# A minibinder against a YigZ family protein

The target is a YigZ family protein from Anaerolineae.

Target sequence: MTGYLIPTNACTVKYEIAKSRFIATLLYVESVDDVQRELARIRAEMSTASHHVYAFRIGYDTVTEGMSDDGEPSGTAGPPVLAILRGSKLGDTLIIVTRYFGGTKLGTGGLVRAYSEAARQALAAAKTTEKIEKTQLEMVFSYSLYERIKRLIAEHTGEIDDEQFTEQVRVTATFPTARLAEFQDDLQELTAGQVTPNILGDST

Starting binder: MKKIKVKDDKELYLLLDELSLEAYKKYKENKSSSTAKFKLIVENSKGETYYVTVGFKPFDDNNGYKFSTIEKLQ

The predicted pose of the binder on its target:
């Protein structure tokens, strides 16, 4: 298996200590835009809360992480939540820990422990599944190769996204990233090196 | 580009956290310009290398977020 774990559903857990309430919301996110949208929603729903602390991890081959203390003392909230998320190996995940201050100070160590525990409880409640990282390729070739390349794509679990039939055939197909090297080797053998696919997206 | 060696993931994460805090500090000092970003190559003790960007992005009136993007190099 060549994927990574993601949450299958949103979950919310409540945790109370020293009269403060911590509400951890765990969400599936595919992008920073998703993070911003979910944060805006949670802030509106819990508008009287003291803080909306968060951390996220998105992606597999290229991982984007972020976190915020959202007004808690620096390093006492966001970093603990991110550390818990990093240790879980869960991707495409946002954890928002919303705090309603209860009148009793927790101190720096107490905050770290509270935010960590809230994040741990959200992860324990989460159901997960495997997501397979995928790469999109573009290939241009003569009509004589069409059926053989199409079969090769299918043999490597590729899915054709687009086909254009002009002077040559242009095919865009998406593959599990782990199958890419084998596909490219087989394509080179099949075509005697005459077809070199282009990787679409964020490649350098 | 700066290249830094780390022992393991623990040291990597400490480095990322330190650099993201520094980016936040630079953002606060220079409010009228782009977010400070650090770009570096990190190598661990197993010889694995990563292209890393670390920074701070403003989000709204309350604050922004510290971020890192980690790309495994092959």
């Amino acid at each position: 298996m060549t994927g990574y774990l993601i949450p299958t559903n949103a979950c919310t857990v409540k945790y109370e200590i020293a009269k403060s309430r911590f509400i951890a919301t765990l969400l599936y996110v595919e992008s920073v835009d998703d993070v911003q949208r979910e944060l805006a929603r949670i802030r509106a729903e819990m508008s009287t809360a003291s803080h909306h602390v968060y951390a996220f991890r998105i992606g597999y081959d290229t991982v984007t992480e972020g976190m915020s203390d959202d007004g808690e003392p620096s390093g006492t909230a966001g970093p603990p939540v991110l550390a818990i998320l990093r240790g879980s190996k869960l991707g495409d995940t946002l954890i928002i820990v919303t705090r309603y201050f209860g009148g009793t100070k927790l101190g720096t160590g107490g905050l770290v422990r509270a935010y960590s525990e809230a994040a741990r409880q959200a992860l324990a409640a989460a159901k997960t599944t495997e997501k397979i990282e995928k790469t999109q390729l573009e290939m241009v070739f003569s009509y004589s190769l069409y059926e053989r390349i199409k079969r090769l794509i299918a043999e490597h679990t590729g899915e054709i996204d687009d086909e254009q039939f002009t002077e040559q055939v242009r095919v865009t197909a998406t593959f599990p990233t782990a199958r890419l090297a084998e596909f490219q080797d087989d394509l080179q053998e099949l075509t005697a090196g005459q077809v070199t696919p282009n990787i679409l997206g964020d490649s350098t | 580009m700066k290249k830094i060696k780390v022992k393991d993931d623990k040291e990597l994460y400490l480095l990322l956290d330190e650099l993201s805090l520094e980016a936040y500090k630079k953002y606060k000092e220079n409010k009228s310009s782009s977010t400070a970003k650090f770009k570096l190559i990190v190598e661990n003790s197993k010889g694995e290398t990563y292209y890393v960007t670390v920074g701070f992005k403003p989000f709204d009136d309350n604050n922004g977020y510290k971020f890192s993007t980690i790309e495994k190099l092959q």

All the structures and effects that follow are predictions from a model, and none has been checked by experiment.

## The binder's fourth strand and first helix

We begin with Y65F/K66L, on the binder's fourth strand. Y65 rests against the target's Y54 and F56, while K66 pairs its backbone with the target's M67 and leans on that residue. Predicted affinity is lower, so the starting design remains the parent sequence. Both new residues keep the old contacts, which leaves the drop unexplained.

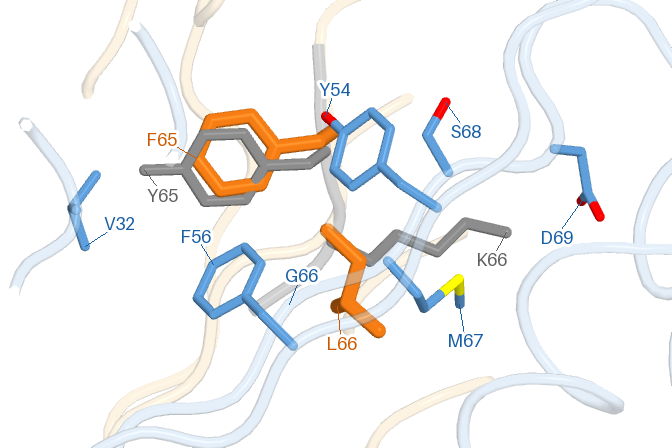
Y65F/K66L near the target's Y54, F56 and M67, with old side chains gray, new ones orange and target residues blue. In every panel, a dashed line is a polar contact in that particular model; a bond that most other predictions lack is treated as absent in the text.

Next is Y13L/G64A. Y13, on the first helix, lies against the target's R86, and G64 makes a backbone hydrogen bond to the target's S68. The calculation strongly disfavors this mutant and cannot place it reliably. Losing a ring beside arginine could matter, as could adding a methyl group where glycine sits close to the target.

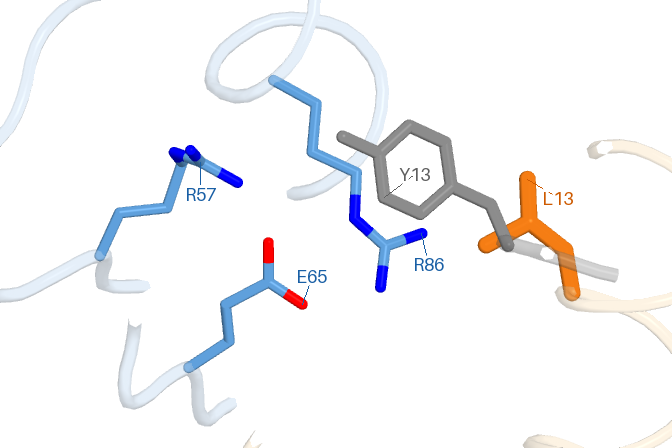
Y13L beside the target's R57, E65 and R86.

Y13R/F67M replaces the same tyrosine, along with a phenylalanine that grazes the target's E65 and G66. The predicted effect is strongly negative, and no dependable complex emerges. An arginine facing the target's R86 might be repelled, though the swaps cannot be separated.

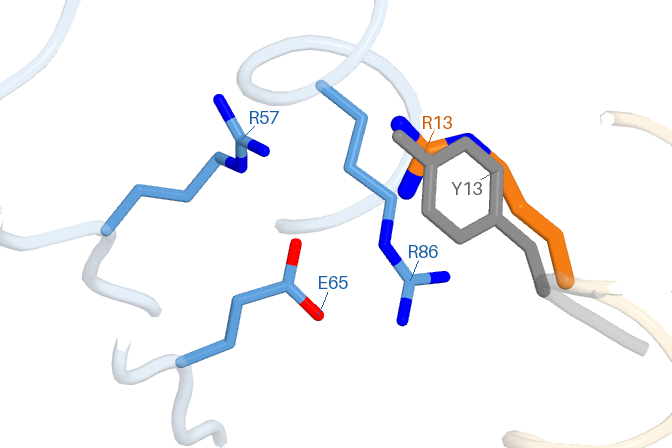
Y13R, overlaid on the parent's pose, near the target's E65 and R86.

In D17L/S20V/G64Y/Y65R, the helix gives up D17, salt-bridged to the target's R86, and S20, which brushes the target's M67. The strand gives up its hydrogen-bonding glycine and the tyrosine on the target's aromatic pair. This is expected to hurt badly. The pose becomes uncertain, perhaps because bulk and charge arrive together at a closely fitted surface.

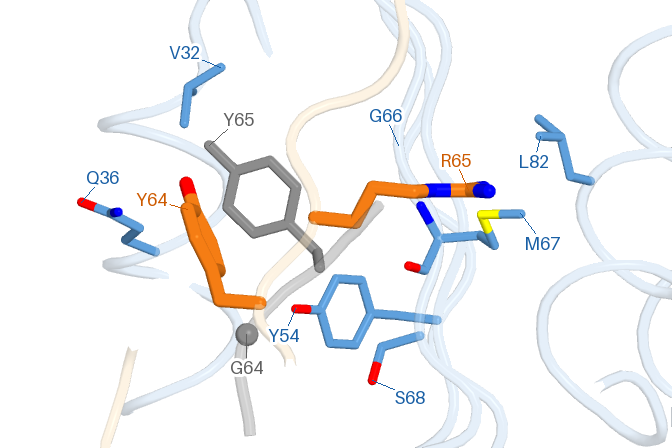
G64Y/Y65R, overlaid on the parent's pose, near the target's V32, Y54 and S68.

## The edges of the contact surface

S20Y/D60Y/K72Y introduces three tyrosines. S20 only skims the target, D60 has no lasting contact, and K72 pairs its backbone with the target's D61. Predicted affinity falls. Without a trustworthy pose, we cannot tell which ring is poorly accommodated.

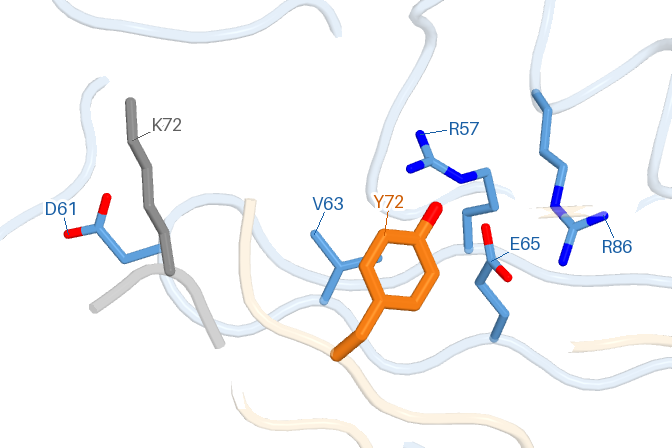
K72Y, overlaid on the parent's pose, near the target's D61 and V63.

L40I/N62D/K66L/S68A changes two residues with no regular target contact, plus K66 and S68, whose backbones pair with the target's M67 and E65. The combination is predicted to be very harmful. Its placement is unreliable, and the old contacts offer little explanation, since backbone bonds need not depend on these side chains.

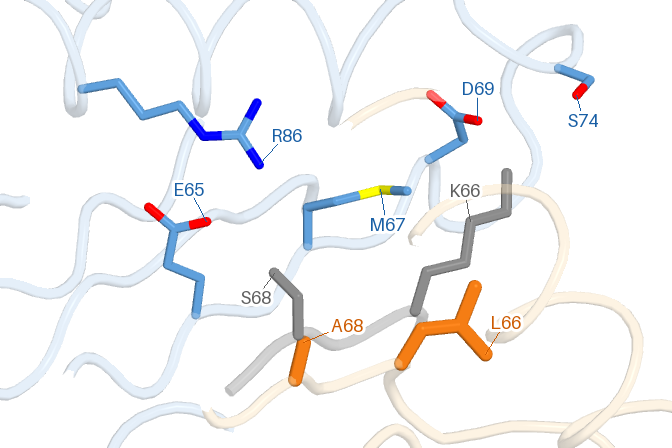
K66L/S68A beside the target's E65 and M67.

Y13M/L16I/F59Y/K66M alters the residues lying against the target's R86 and M67, as well as L16, which grazes the target's E65 and R86, and F59, which sits on the target's Q36 and L39. Predicted affinity is much lower, with no convincing docking arrangement. The loss of Y13 is again a suspect, but only one of several.

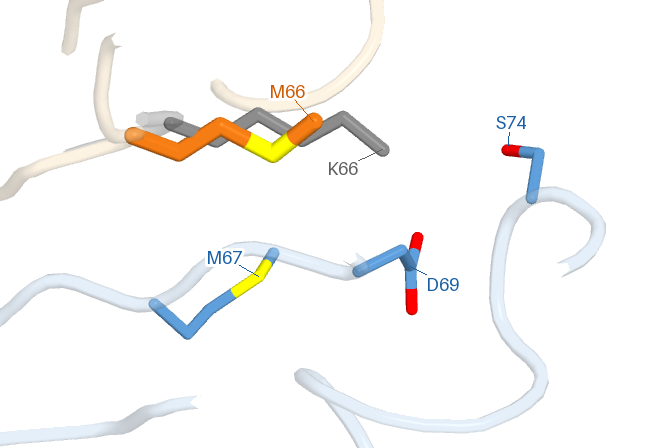
K66M near the target's M67, D69 and S74.

Y13K/L16R changes both of those helix residues next to the target's R86. The calculation disfavors it and finds no secure pose. Two new positive charges near an arginine are a plausible cause.

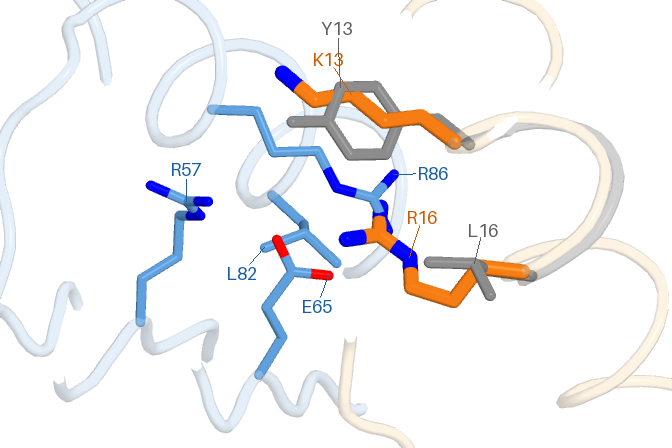
Y13K/L16R, overlaid on the parent's pose, near the target's E65 and R86.

## Along the paired strands

F59H/N63Q/T69F replaces the ring on the target's Q36 and L39, an asparagine with no persistent contact, and a threonine that skims the target's T62, V63 and T64. The predicted effect is large and negative, and the binding mode is unresolved. Histidine may be too polar for position 59, or phenylalanine too big for 69.

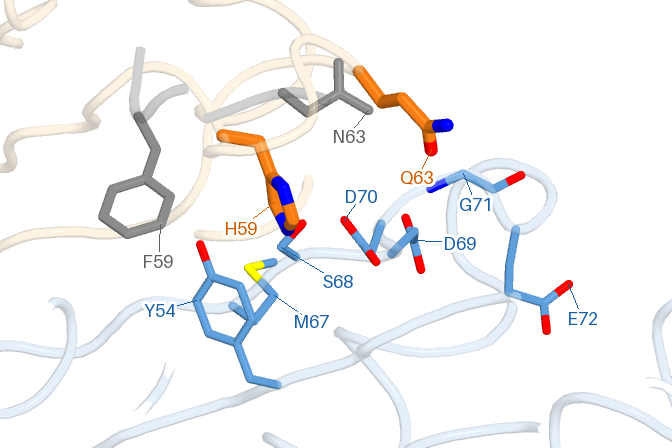
F59H/N63Q, overlaid on the parent's pose, with the target's Y54 and M67 through E72.

N63H/E71K changes that same unengaged asparagine, together with E71, which rests on the target's T62. Predicted affinity is higher, and this mutant becomes the parent sequence. H63 lies against the target's R43 and hydrogen-bonds to it, K71 keeps the T62 contact, and the binder's Y65 now also reaches the target's V32. Histidine offers arginine both a flat face and an acceptor, while lysine may suit the nearby acidic D61 of the target. Either swap could contribute.

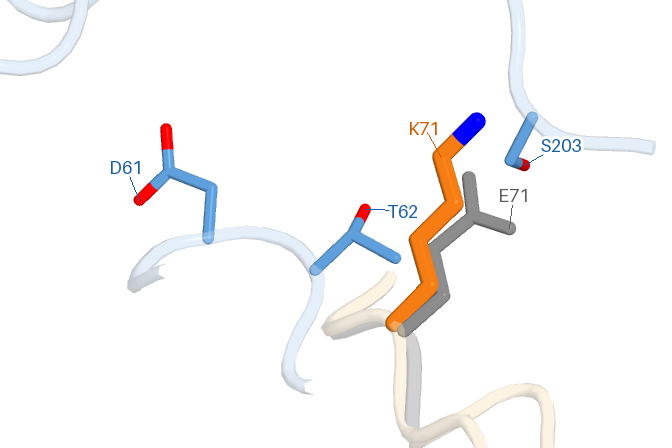
E71K beside the target's D61 and T62.

K31P/K57R/S68A changes two lysines that have no stable hold on the target, and the serine paired with the target's E65. It is predicted to be harmless but no improvement, and is not carried forward. P31 and R57 stay unengaged, and A68 keeps the backbone bond, suggesting that the serine hydroxyl is dispensable.

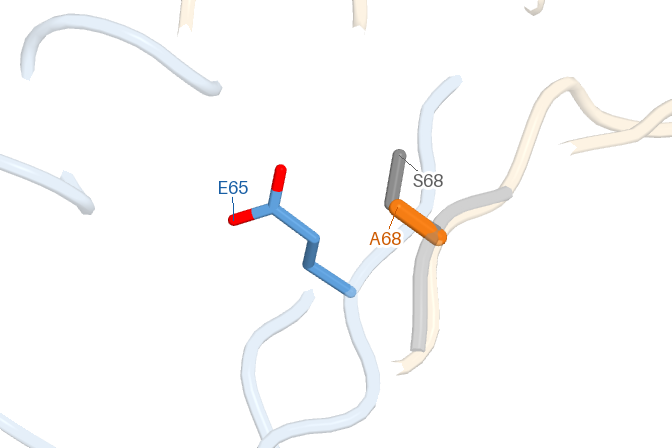
S68A beside the target's E65.

## The helix face and its neighbors

D17L/L21K/K66R/F67V replaces the aspartate bridged to the target's R86, a leucine grazing the target's S74, the lysine on the target's M67, and the lightly touching F67. It is expected to hurt. L17 trades the salt bridge for contact with the target's P79, and K21 loses touch. R66 keeps the pairing, and V67 stays marginal. The trade may be a poor one, or valine may support the binder's fold less well than phenylalanine.

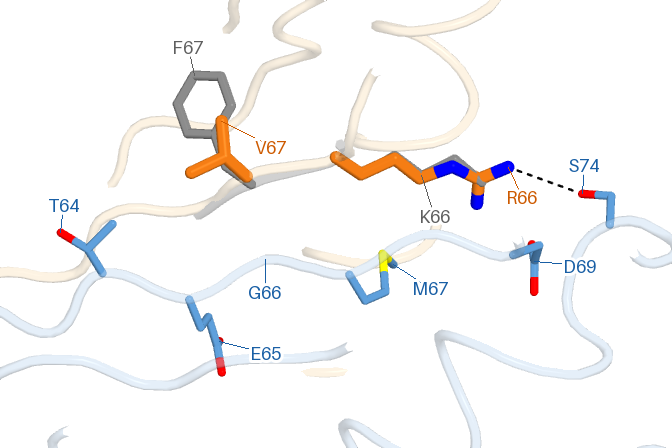
K66R/F67V along the target's T64, E65, G66 and M67.

L16E/D17Q/F59L changes both the helix residues near the target's R86 and the ring on the target's Q36 and L39. Predicted affinity drops sharply, and the model cannot settle on a complex. One possibility is that E16 puts a charge in a hydrophobic position near the target's E65, while Q17 gives up the salt bridge for nothing.

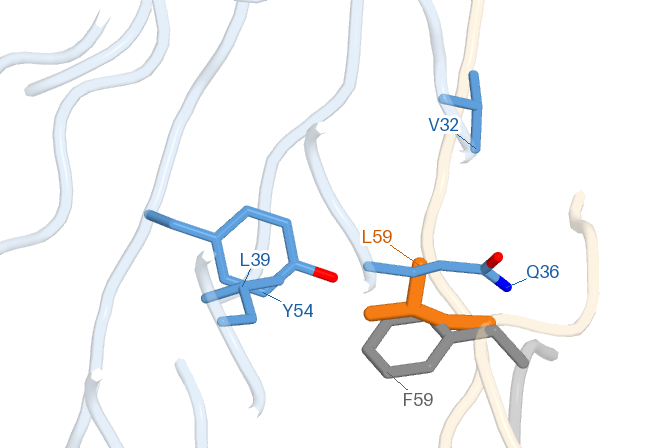
F59L near the target's V32, Q36 and L39.

D17R/F59V/S68A/I70E revisits the salt bridge and that ring, and changes S68 and I70, backbone partners of the target's E65 and V63. It is strongly disfavored by the calculation. R17 makes no lasting contact, V59 reaches only Q36, and the binder's G64 loses the backbone bond that it makes to the target's Y54 in this parent. The strands still pair, but E70 sits close to the target's E65. That repulsion and the lost salt bridge probably both cost something.

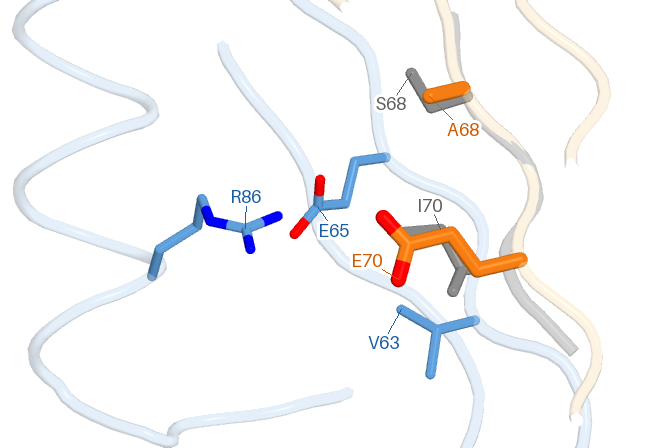
S68A/I70E near the target's V63, E65 and R86.

K66L/F67R changes the lysine paired with the target's M67 and the phenylalanine skimming the target's E65 and G66. The prediction is that this does considerable harm. The binder shifts: L66 now pairs with the target's G66, and R67 lies on the target's T64. The helix gains contacts with the target's A83 and R86, but G64 and Y65 lose the target's Y54, and K71 loses its T62. Arginine replacing a hydrophobic ring may be what pushes the strand out of place.

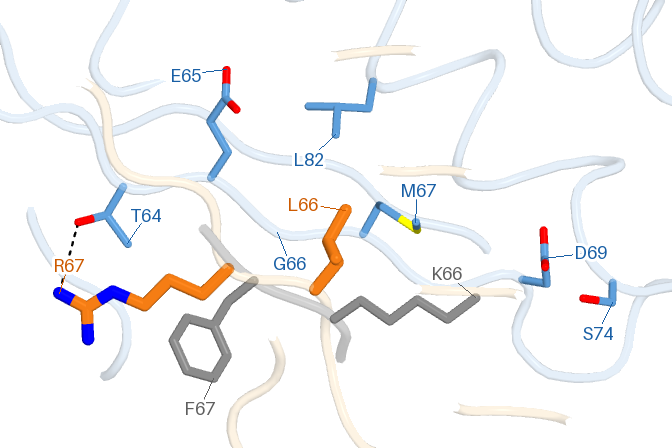
K66L/F67R along the target's T64, G66 and M67.

## The hydrophobic patches

F56Y/F59L/Y65F/S68A starts with the binder's own F56, which makes no regular target contact. F59 sits on the target's Q36 and L39, Y65 on its V32, Y54 and F56, and S68 pairs with its E65. The predicted effect is positive, and all four swaps enter the parent sequence. Y56 stays unengaged, L59 touches only Q36, and F65 and A68 keep the old contacts, so the contacts do not explain the gain. F59L, Y65F and S68A have each appeared in disfavored mutants, a reminder that a combination's result cannot be assigned to every member.

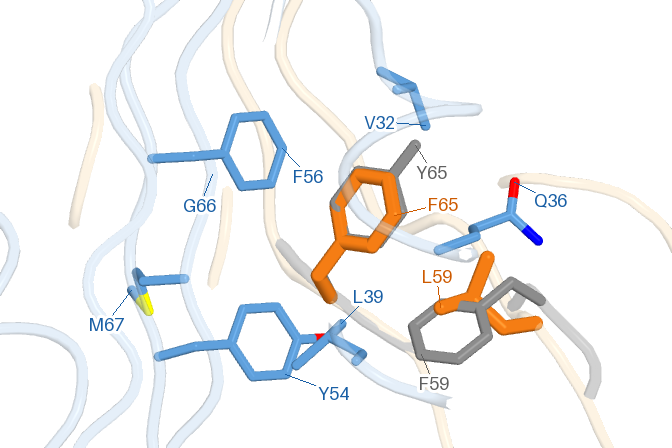
F59L/Y65F beside the target's V32, Q36, Y54 and F56.

L16V/F65L shrinks the leucine grazing the target's E65 and R86 and the ring on the target's V32, Y54 and F56. Predicted affinity is far lower. V16 only brushes E65, while L65 keeps Y54 but exchanges V32 and F56 for the target's V35 and Q36. Leucine probably cannot cover this aromatic patch as a ring does, though the smaller V16 may share the blame.

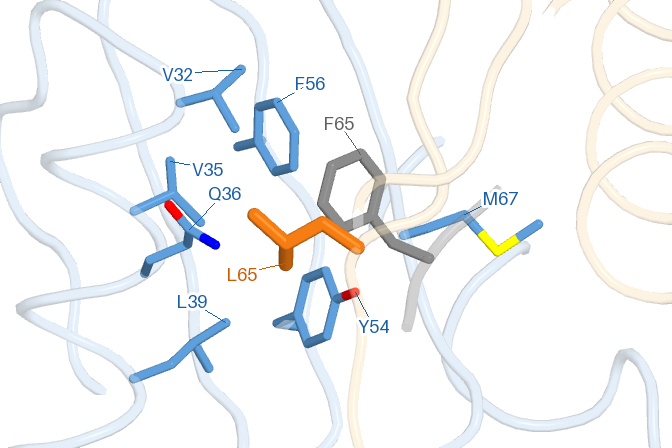
F65L among the target's V32, V35, Q36, Y54 and F56.

D17F/N62K/K66L replaces the aspartate bridged to the target's R86, a loop asparagine with no steady partner, and the lysine on the target's M67. This is expected to help, and the mutant becomes the parent sequence. F17 spreads across the target's M67, G75 and P79. L66 keeps its pairing and packing, K62 stays unengaged, and the binder's K57 gains contact with the target's V32. A ring at 17 may bury enough surface to repay the lost salt bridge, whereas leucine there reached only P79, although no mutant tests it alone.

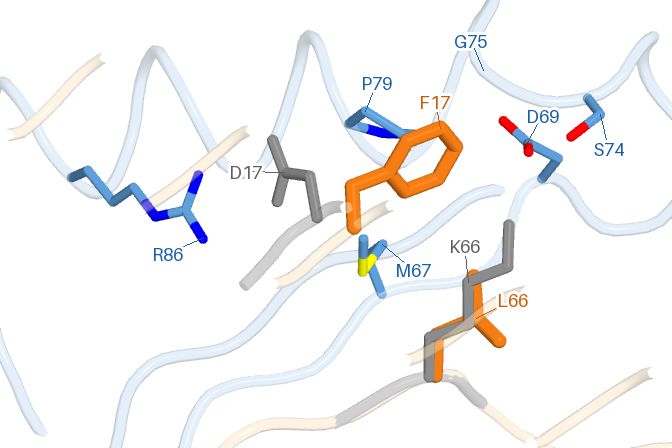
D17F/K66L near the target's M67, G75, P79 and R86.

## What the target wants

The best design overall carries N63H/E71K, F56Y/F59L/Y65F/S68A and D17F/N62K/K66L. Its predicted affinity is much higher than that of the starting binder, and its interface is modelled with confidence.

Final binder: MKKIKVKDDKELYLLLFELSLEAYKKYKENKSSSTAKFKLIVENSKGETYYVTVGYKPLDDKHGFLFATIKKLQ

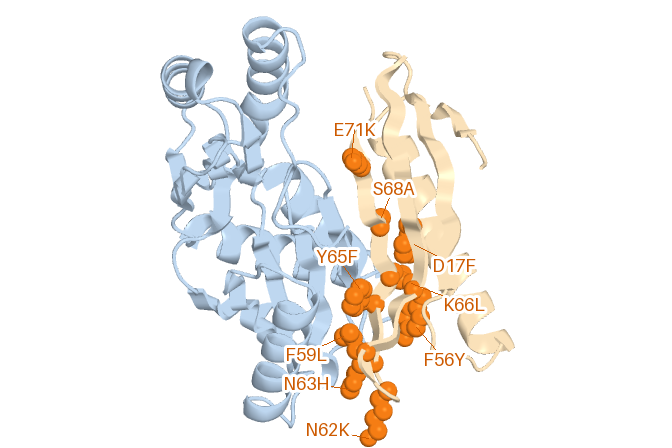
The final complex, with the target pale blue, the binder pale orange and the side chains changed from the start as orange spheres.

The predictions favor a binder strand whose positions 66, 68 and 70 pair with the backbone of the target's M67, E65 and V63. Leucine, alanine and isoleucine serve there, with T69 hydrogen-bonding to the target's T64 and K71 resting on its T62. At the strand's other end, they favor histidine at 63 against the target's R43, glycine at 64, and an aromatic ring at 65 over the target's V32, Y54 and F56. Leucine suffices at 59, beside the target's Q36. On the helix, they favor tyrosine at 13 against the target's R86, and phenylalanine at 17 across its M67, G75 and P79.

Every mutant that replaces the binder's Y13, L16, G64 or F67 is disfavored, although these swaps always come with others. With that same caution, the predictions argue against positive charge facing the target's R86, negative charge at binder position 70 beside the target's E65, and losing the ring at binder position 65.